The target was the antitoxin YwqK.

Target sequence: MRLKTYDDLTWEAEQVFLHDVPFTGSIYVESSSGVPIEETFYVDGLRQGPERTWHESGLLAEEVFYWRNRWHGTSRAWLADGTMIEDCVYLHGVCVVERRWSHSGQLKKDWRSSPDDPAFDLIARIREADGDGPPIDW

Starting nanobody sequence: EVQLVESGGGLVQPGRSLTLSCAASGFISIIAVMGWYRQAPGKQRELVAAIISFITKYADSVKGRFTISRDNAKNSIYLQMNSLRPEDTALYYCARETGPGDPGNLVWGQGTQVTVSS

Co-folded model of the target and the binder:
């Protein structure tokens, strides 16, 4: 279900509800001329799946993937002309791959985590609490 | 890093209105939970209003009097405070989610004072 009206949505304890039921679907916002502005996907009231924003041109501006309210999967950003400036990977809110470019296309950051990174202890604890989420190839 | 700057506080008489503004610095265009909190002297900080996308939440004491809104193009939120009462006197703080979906962790602004007194 894609919602374009928001009056019946409520928010409690980090969950979104529609008529007191945890919302599953997307919340979609467009301009008065029908150009997409933003869309966020929910499962059982939690952000899960993609979140997208668009430039006025209609080209994608940002895309982030969620699992149960945490960034999980790719996180990407583009300039209005389609030039990518961010291409990152998150596991349960923790960045494990980070690539960033300047607006002129110069590489500014190119980093990847290793298996020995102590951040993987935190990732494991979050997975125990929230579930594994979709497997992420990184 | 995200930084938050509040403005719009002041001294007003009971029954009057104020609008608070909070601008987030940076290029974060992804939708985040943002909100207004307040702390009166001798009291704990309490939620006043919060917003994610167009979904709003209010403390019971301000429902019908205060309205939170957002302008994503300006990376800003606002708090319209109508029918102000002396008990609304407090330091008002803007807050925002810290980014990669770390629920419950917030970045805070410096605060703006609202004083409602004759």

All structures, and all judgments of whether an edit helped, hurt or preserved binding, were computed rather than measured.

Round 1 gave the binder tyrosine in place of Ile30, phenylalanine in place of Ala50, tryptophan in place of Pro100 and aspartate in place of Pro103. Ile30 had rested against target Glu51, Glu62 and Val64, Ala50 against target Trp11, and Pro103 against target Arg70. Pro100, in CDR3, had formed a main-chain hydrogen bond with target Trp71.

In summary, the prediction was a large setback, and the starting design remained the reference. The variant could not be placed reliably on the target. Added bulk may have crowded the interface, but no single edit could be blamed.

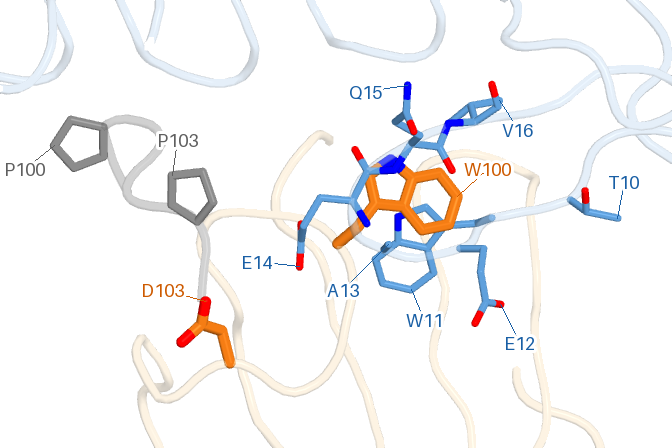
Tryptophan in place of Pro100 and aspartate in place of Pro103, overlaid on the earlier pose near target Trp11 and Glu14, with old side chains gray, new ones orange and target residues blue. Throughout, dashed lines are the polar contacts of just the one model drawn; the description keeps to bonds found in a majority of the models.

Round 2 put proline in place of Phe54, a CDR2 residue that had leaned on target Tyr6 and Val29.

The edit improved predicted affinity, and the variant became the reference. Pro54 kept those partners and added target Ile27, suggesting that a compact side chain fitted this hydrophobic patch better. Elsewhere, binder Phe27 reached target Arg100, while binder Asp102 lost its salt bridge to target Arg70.

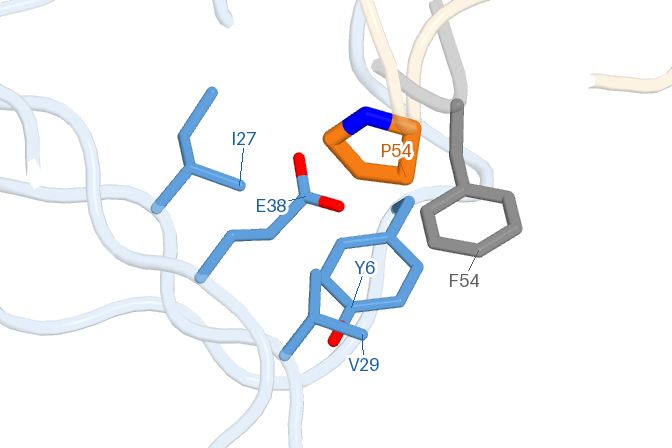
Proline in place of Phe54, with target Tyr6, Ile27 and Val29.

Round 3 combined arginine in place of Ile30, alanine in place of Ile31, isoleucine in place of Pro54 and asparagine in place of Lys57. In CDR1, Ile30 had touched target Glu62, Val64 and Trp71, and Ile31 target Glu38, Glu51 and Thr53. Pro54 had occupied its hydrophobic patch, and Lys57 had met target Trp11 and Glu12.

When these edits were introduced, the modelled complex was much weaker. Arg30 lay against target Glu38, the Ala31 backbone bonded to target Arg47 and Glu51, Ile54 missed target Ile27, and Asn57 lacked lysine's salt bridge. CDR1 appeared to have slipped, although the causes could not be separated.

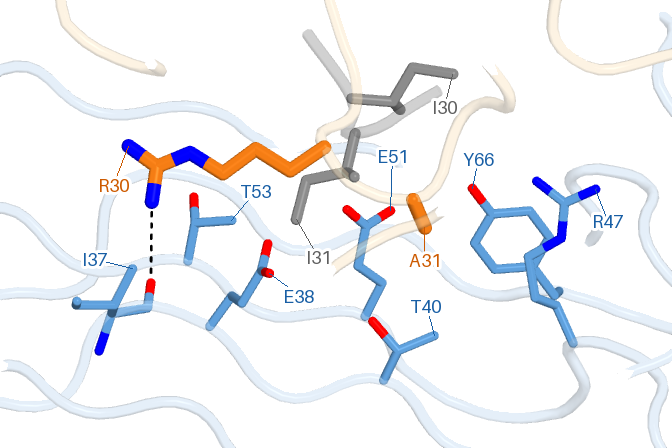
Arginine in place of Ile30 and alanine in place of Ile31, with target Glu38, Arg47 and Glu51.

Round 4 again used alanine in place of Ile31 and isoleucine in place of Pro54, now with phenylalanine in place of Ile30 and isoleucine in place of Pro103. Pro103 had touched target Asn69 and Arg70, and the others had the partners just described.

The computed result was a large setback. Phe30 sat against target Glu38 and Thr53, away from isoleucine's former partners, and binder Asn72 lost its hydrogen bond to target Glu38. Removing Ile31's bulk may have unseated CDR1 in both rounds, but that edit was never tested alone.

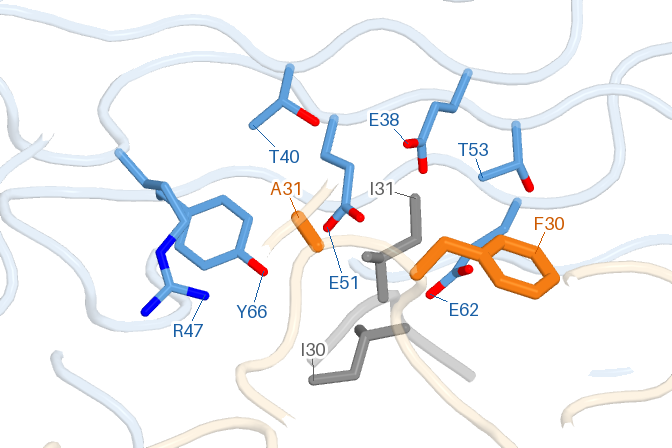
Phenylalanine in place of Ile30 and alanine in place of Ile31, with target Glu38, Glu51 and Thr53.

Round 5 tried asparagine in place of Ser53, which had hydrogen-bonded from CDR2 to target Glu38.

This left predicted affinity about as it was, and serine stayed. Asn53 bonded to the same carboxylate, so either small donor seemed adequate.

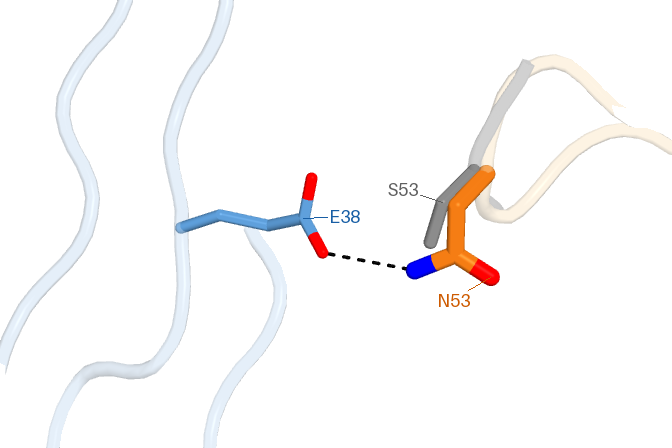
Asparagine in place of Ser53, with target Glu38.

Round 6 put glycine in place of Ala32, a CDR1 residue with no consistent hold on the target.

With glycine introduced, the predicted complex was tighter, and this became the reference. Gly32 only grazed target Arg47, Glu51 and Tyr66, but the pose shifted. Binder Ser29 and Ile31 engaged target Glu62, and framework Arg70 formed a salt bridge with target Glu38, while binder Lys57 lost its bridge to target Glu12. Losing the methyl group, or gaining backbone freedom, probably let the loop settle differently.

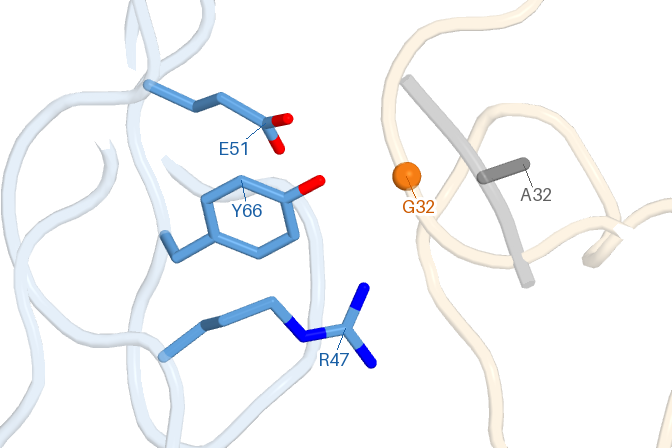
Glycine in place of Ala32, with target Arg47, Glu51 and Tyr66.

Round 7 tested leucine in place of Ile55, which had nestled against target strand residues Leu9 and Val16.

Overall, the change was predicted to be neutral, and the reference stood. Leu55 touched the same residues, suggesting that hydrophobic character mattered more here than branching.

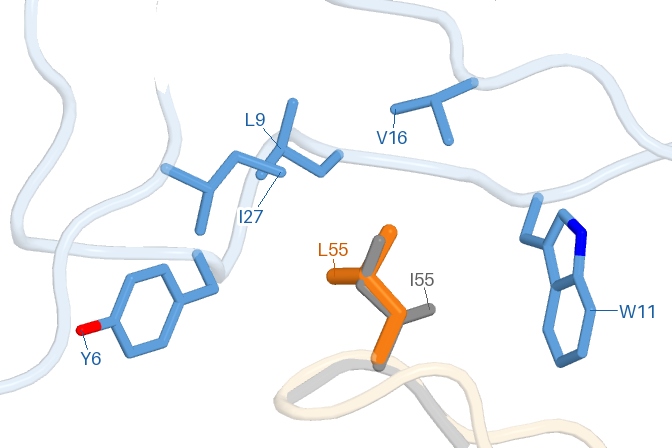
Leucine in place of Ile55, with target Leu9, Trp11, Val16 and Ile27.

Round 8 put arginine in place of Glu97, a CDR3 residue that had formed a salt bridge with target Arg47 while lying near target Glu14.

The edit greatly weakened predicted affinity. Arg97 paired with target Glu14 but brought its positive charge close to target Arg47. Of those opposing neighbours, the arginine seemed the more important to satisfy.

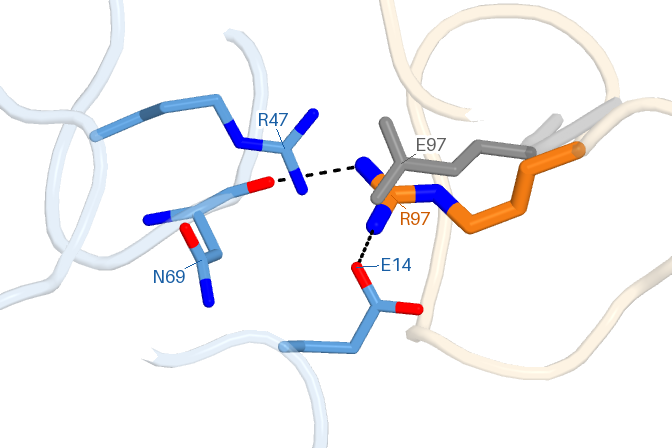
Arginine in place of Glu97, with target Glu14, Arg47 and Asn69.

Round 9 brought lysine in place of Ile31, isoleucine in place of Lys57, valine in place of Pro100 and glutamate in place of Gly101. Ile31 had lain among target Glu51, Thr53, Glu62, Val64 and Trp71, and Lys57 against target Trp11. Pro100 had bonded to the backbone of target Trp71, whose loop Gly101 brushed.

With these edits, the complex was expected to be far weaker. No dependable binding geometry emerged, so contacts could not explain the loss.

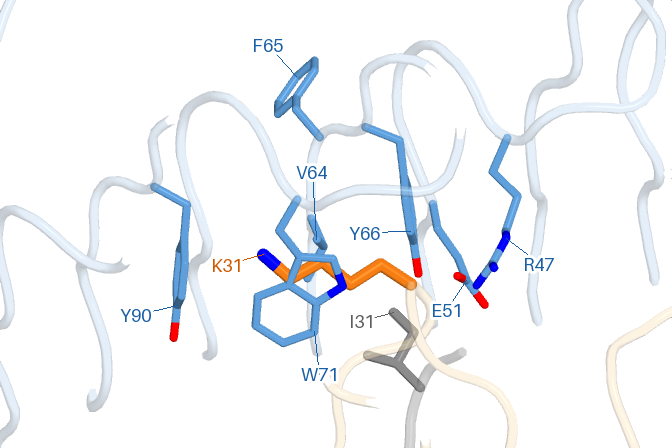
Lysine in place of Ile31, overlaid on the earlier pose with target Glu51, Val64 and Trp71.

Round 10 introduced methionine in place of Phe27, aspartate in place of Ser29, valine in place of Ile51 and glutamate in place of Gly99. Phe27 had touched target Arg100, and Ser29 had hydrogen-bonded to target Glu62. Ile51 had skimmed target Trp11, and Gly99 had no regular partner.

Together they amounted to a large predicted setback, with no trustworthy placement of the binder. Repulsion between Asp29 and target Glu62 was one plausible contributor, though it was not isolated.

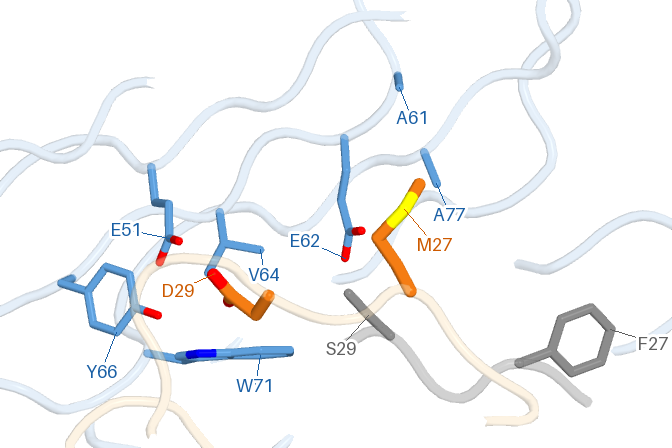
Methionine in place of Phe27 and aspartate in place of Ser29, overlaid on the earlier pose with target Glu51, Glu62 and Val64.

Round 11 combined tryptophan in place of Val33, leucine in place of Ile55, methionine in place of Pro100 and phenylalanine in place of Gly101. Val33 had touched target Trp11, and Ile55 target Leu9 and Val16. Pro100 and Gly101 had lain along the target's Trp71 loop.

The set improved predicted affinity and was carried forward as the reference. Trp33 stayed on target Trp11, Leu55 added target Ile27, Met100 met target Gly93, and Phe101 covered target Glu14 and Asn69. Binder Gly99 took over the main-chain bond to target Trp71, and binder Glu97 gained a hydrogen bond to target Tyr66. Since Leu55 alone had been neutral, the gain probably involved Trp33, the rearranged CDR3 or both.

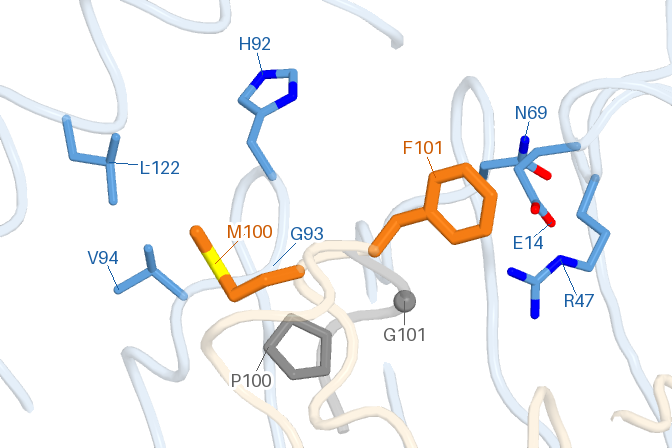
Methionine in place of Pro100 and phenylalanine in place of Gly101, with target Glu14, Asn69 and Gly93.

Round 12 put proline back in place of Met100, which had rested on target Gly93.

When proline returned, the modelled complex was much weaker. Pro100 scarcely reached target Gly93 and Val94. The bonds from binder Gly99 to target Trp71 and from binder Glu97 to target Tyr66 disappeared, and binder Phe101 left target Glu14. Proline's constrained backbone probably could not support this arrangement of CDR3.

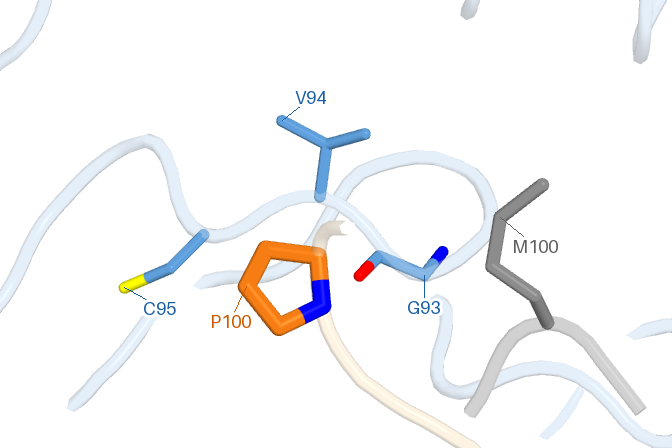
Proline in place of Met100, with the old binder overlaid on the new pose beside target Gly93 and Val94.

Round 13 tested isoleucine alone in place of Pro54, which had contacted target Tyr6, Ile27 and Val29.

The computed verdict was a neutral change, and proline stayed. Ile54 held target Tyr6 and Ile27, while neighbouring Leu55 picked up target Trp11. The patch apparently accepted either aliphatic residue, making Ile54 a less likely culprit in rounds 3 and 4.

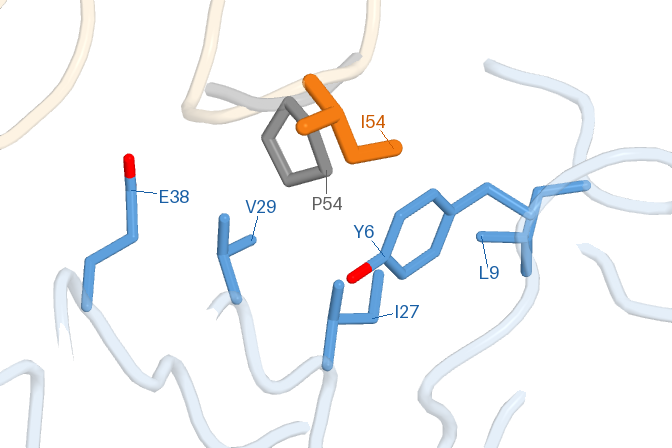
Isoleucine in place of Pro54, with target Tyr6, Ile27 and Val29.

Round 14 used threonine in place of Ile28, valine in place of Trp33, glutamine in place of Gly99 and proline in place of Met100. Ile28 had made only glancing contacts, whereas Trp33, Gly99 and Met100 had engaged target Trp11, Trp71 and Gly93, respectively.

These edits weakened predicted affinity. Gln99 lay against target Trp71 without the main-chain bond, and binder Gly32 and Glu97 lost hydrogen bonds to target Glu51 and Tyr66, respectively. The loss was milder than with Pro100 alone, so proline's cost seemed to depend on its surroundings.

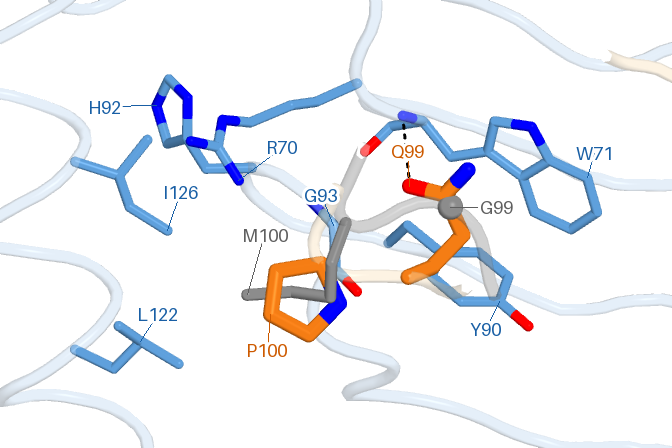
Glutamine in place of Gly99 and proline in place of Met100, with target Trp71, Tyr90 and Gly93.

Round 15 put arginine in place of Phe27, which by then lay against target His103.

With arginine present, the predicted complex was essentially no different, and the reference was retained. Arg27 rested on target Ile85 instead, suggesting a tolerant position with alternative partners.

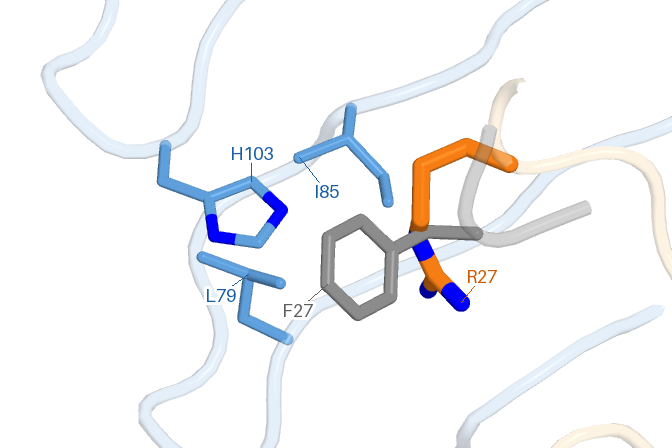
Arginine in place of Phe27, with the old binder overlaid on the new pose beside target Leu79, Ile85 and His103.

Round 16 tried tyrosine in place of Ser29, which had hydrogen-bonded to target Thr53 and Glu62.

On balance, the prediction was neutral, and serine stayed. Tyr29 lay against target His55 and Glu62, and its broader surface perhaps compensated for the lost hydrogen bonds.

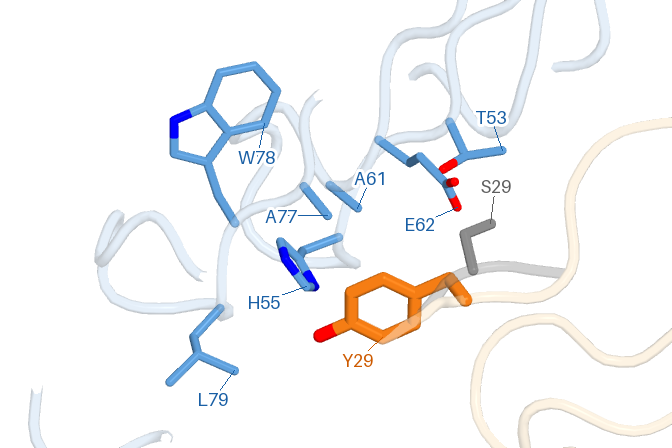
Tyrosine in place of Ser29, with target Thr53, His55 and Glu62.

The best design overall came from round 11 and was predicted to bind far better than the start, with a confidently modelled interface. It carried Gly32, Trp33, Pro54, Leu55, Met100 and Phe101.

Final sequence: EVQLVESGGGLVQPGRSLTLSCAASGFISIIGWMGWYRQAPGKQRELVAAIISPLTKYADSVKGRFTISRDNAKNSIYLQMNSLRPEDTALYYCARETGMFDPGNLVWGQGTQVTVSS

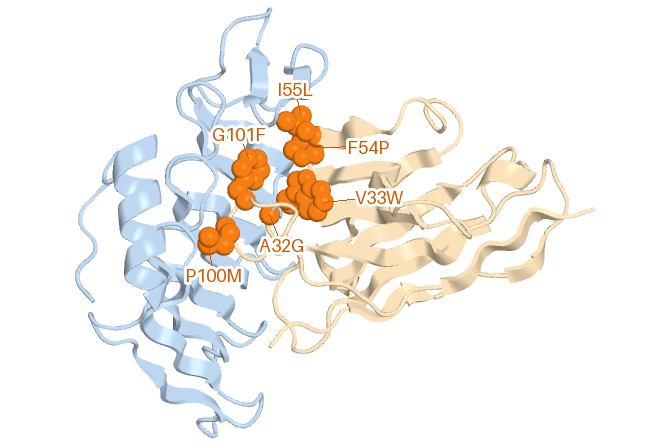
The whole final complex, with the target pale blue, the binder pale orange and side chains that differ from the start as orange spheres.

The predictions favored a binder that surrounded target Trp11 with Trp33, Ala50, Ile52 and Lys57, and covered the nearby hydrophobic patch with aliphatic residues: proline or isoleucine at 54, and leucine or isoleucine at 55. Target Glu38 was met by a small donor at binder position 53 and by framework Arg70 and Asn72. In CDR1, they favored glycine at 32, with Ile31 lying across the target's strands, while positions 27 and 29 allowed some variety.

In CDR3, they favored an acidic residue at 97 facing target Arg47, Gly99 bonded to the backbone of target Trp71, and methionine at 100 beside Phe101. The clearest things to avoid were a positive charge at 97 and proline at 100 within that loop arrangement. Every variant replacing binder Ile30 or Ile31 was also predicted to bind far more weakly, although those edits always came with others.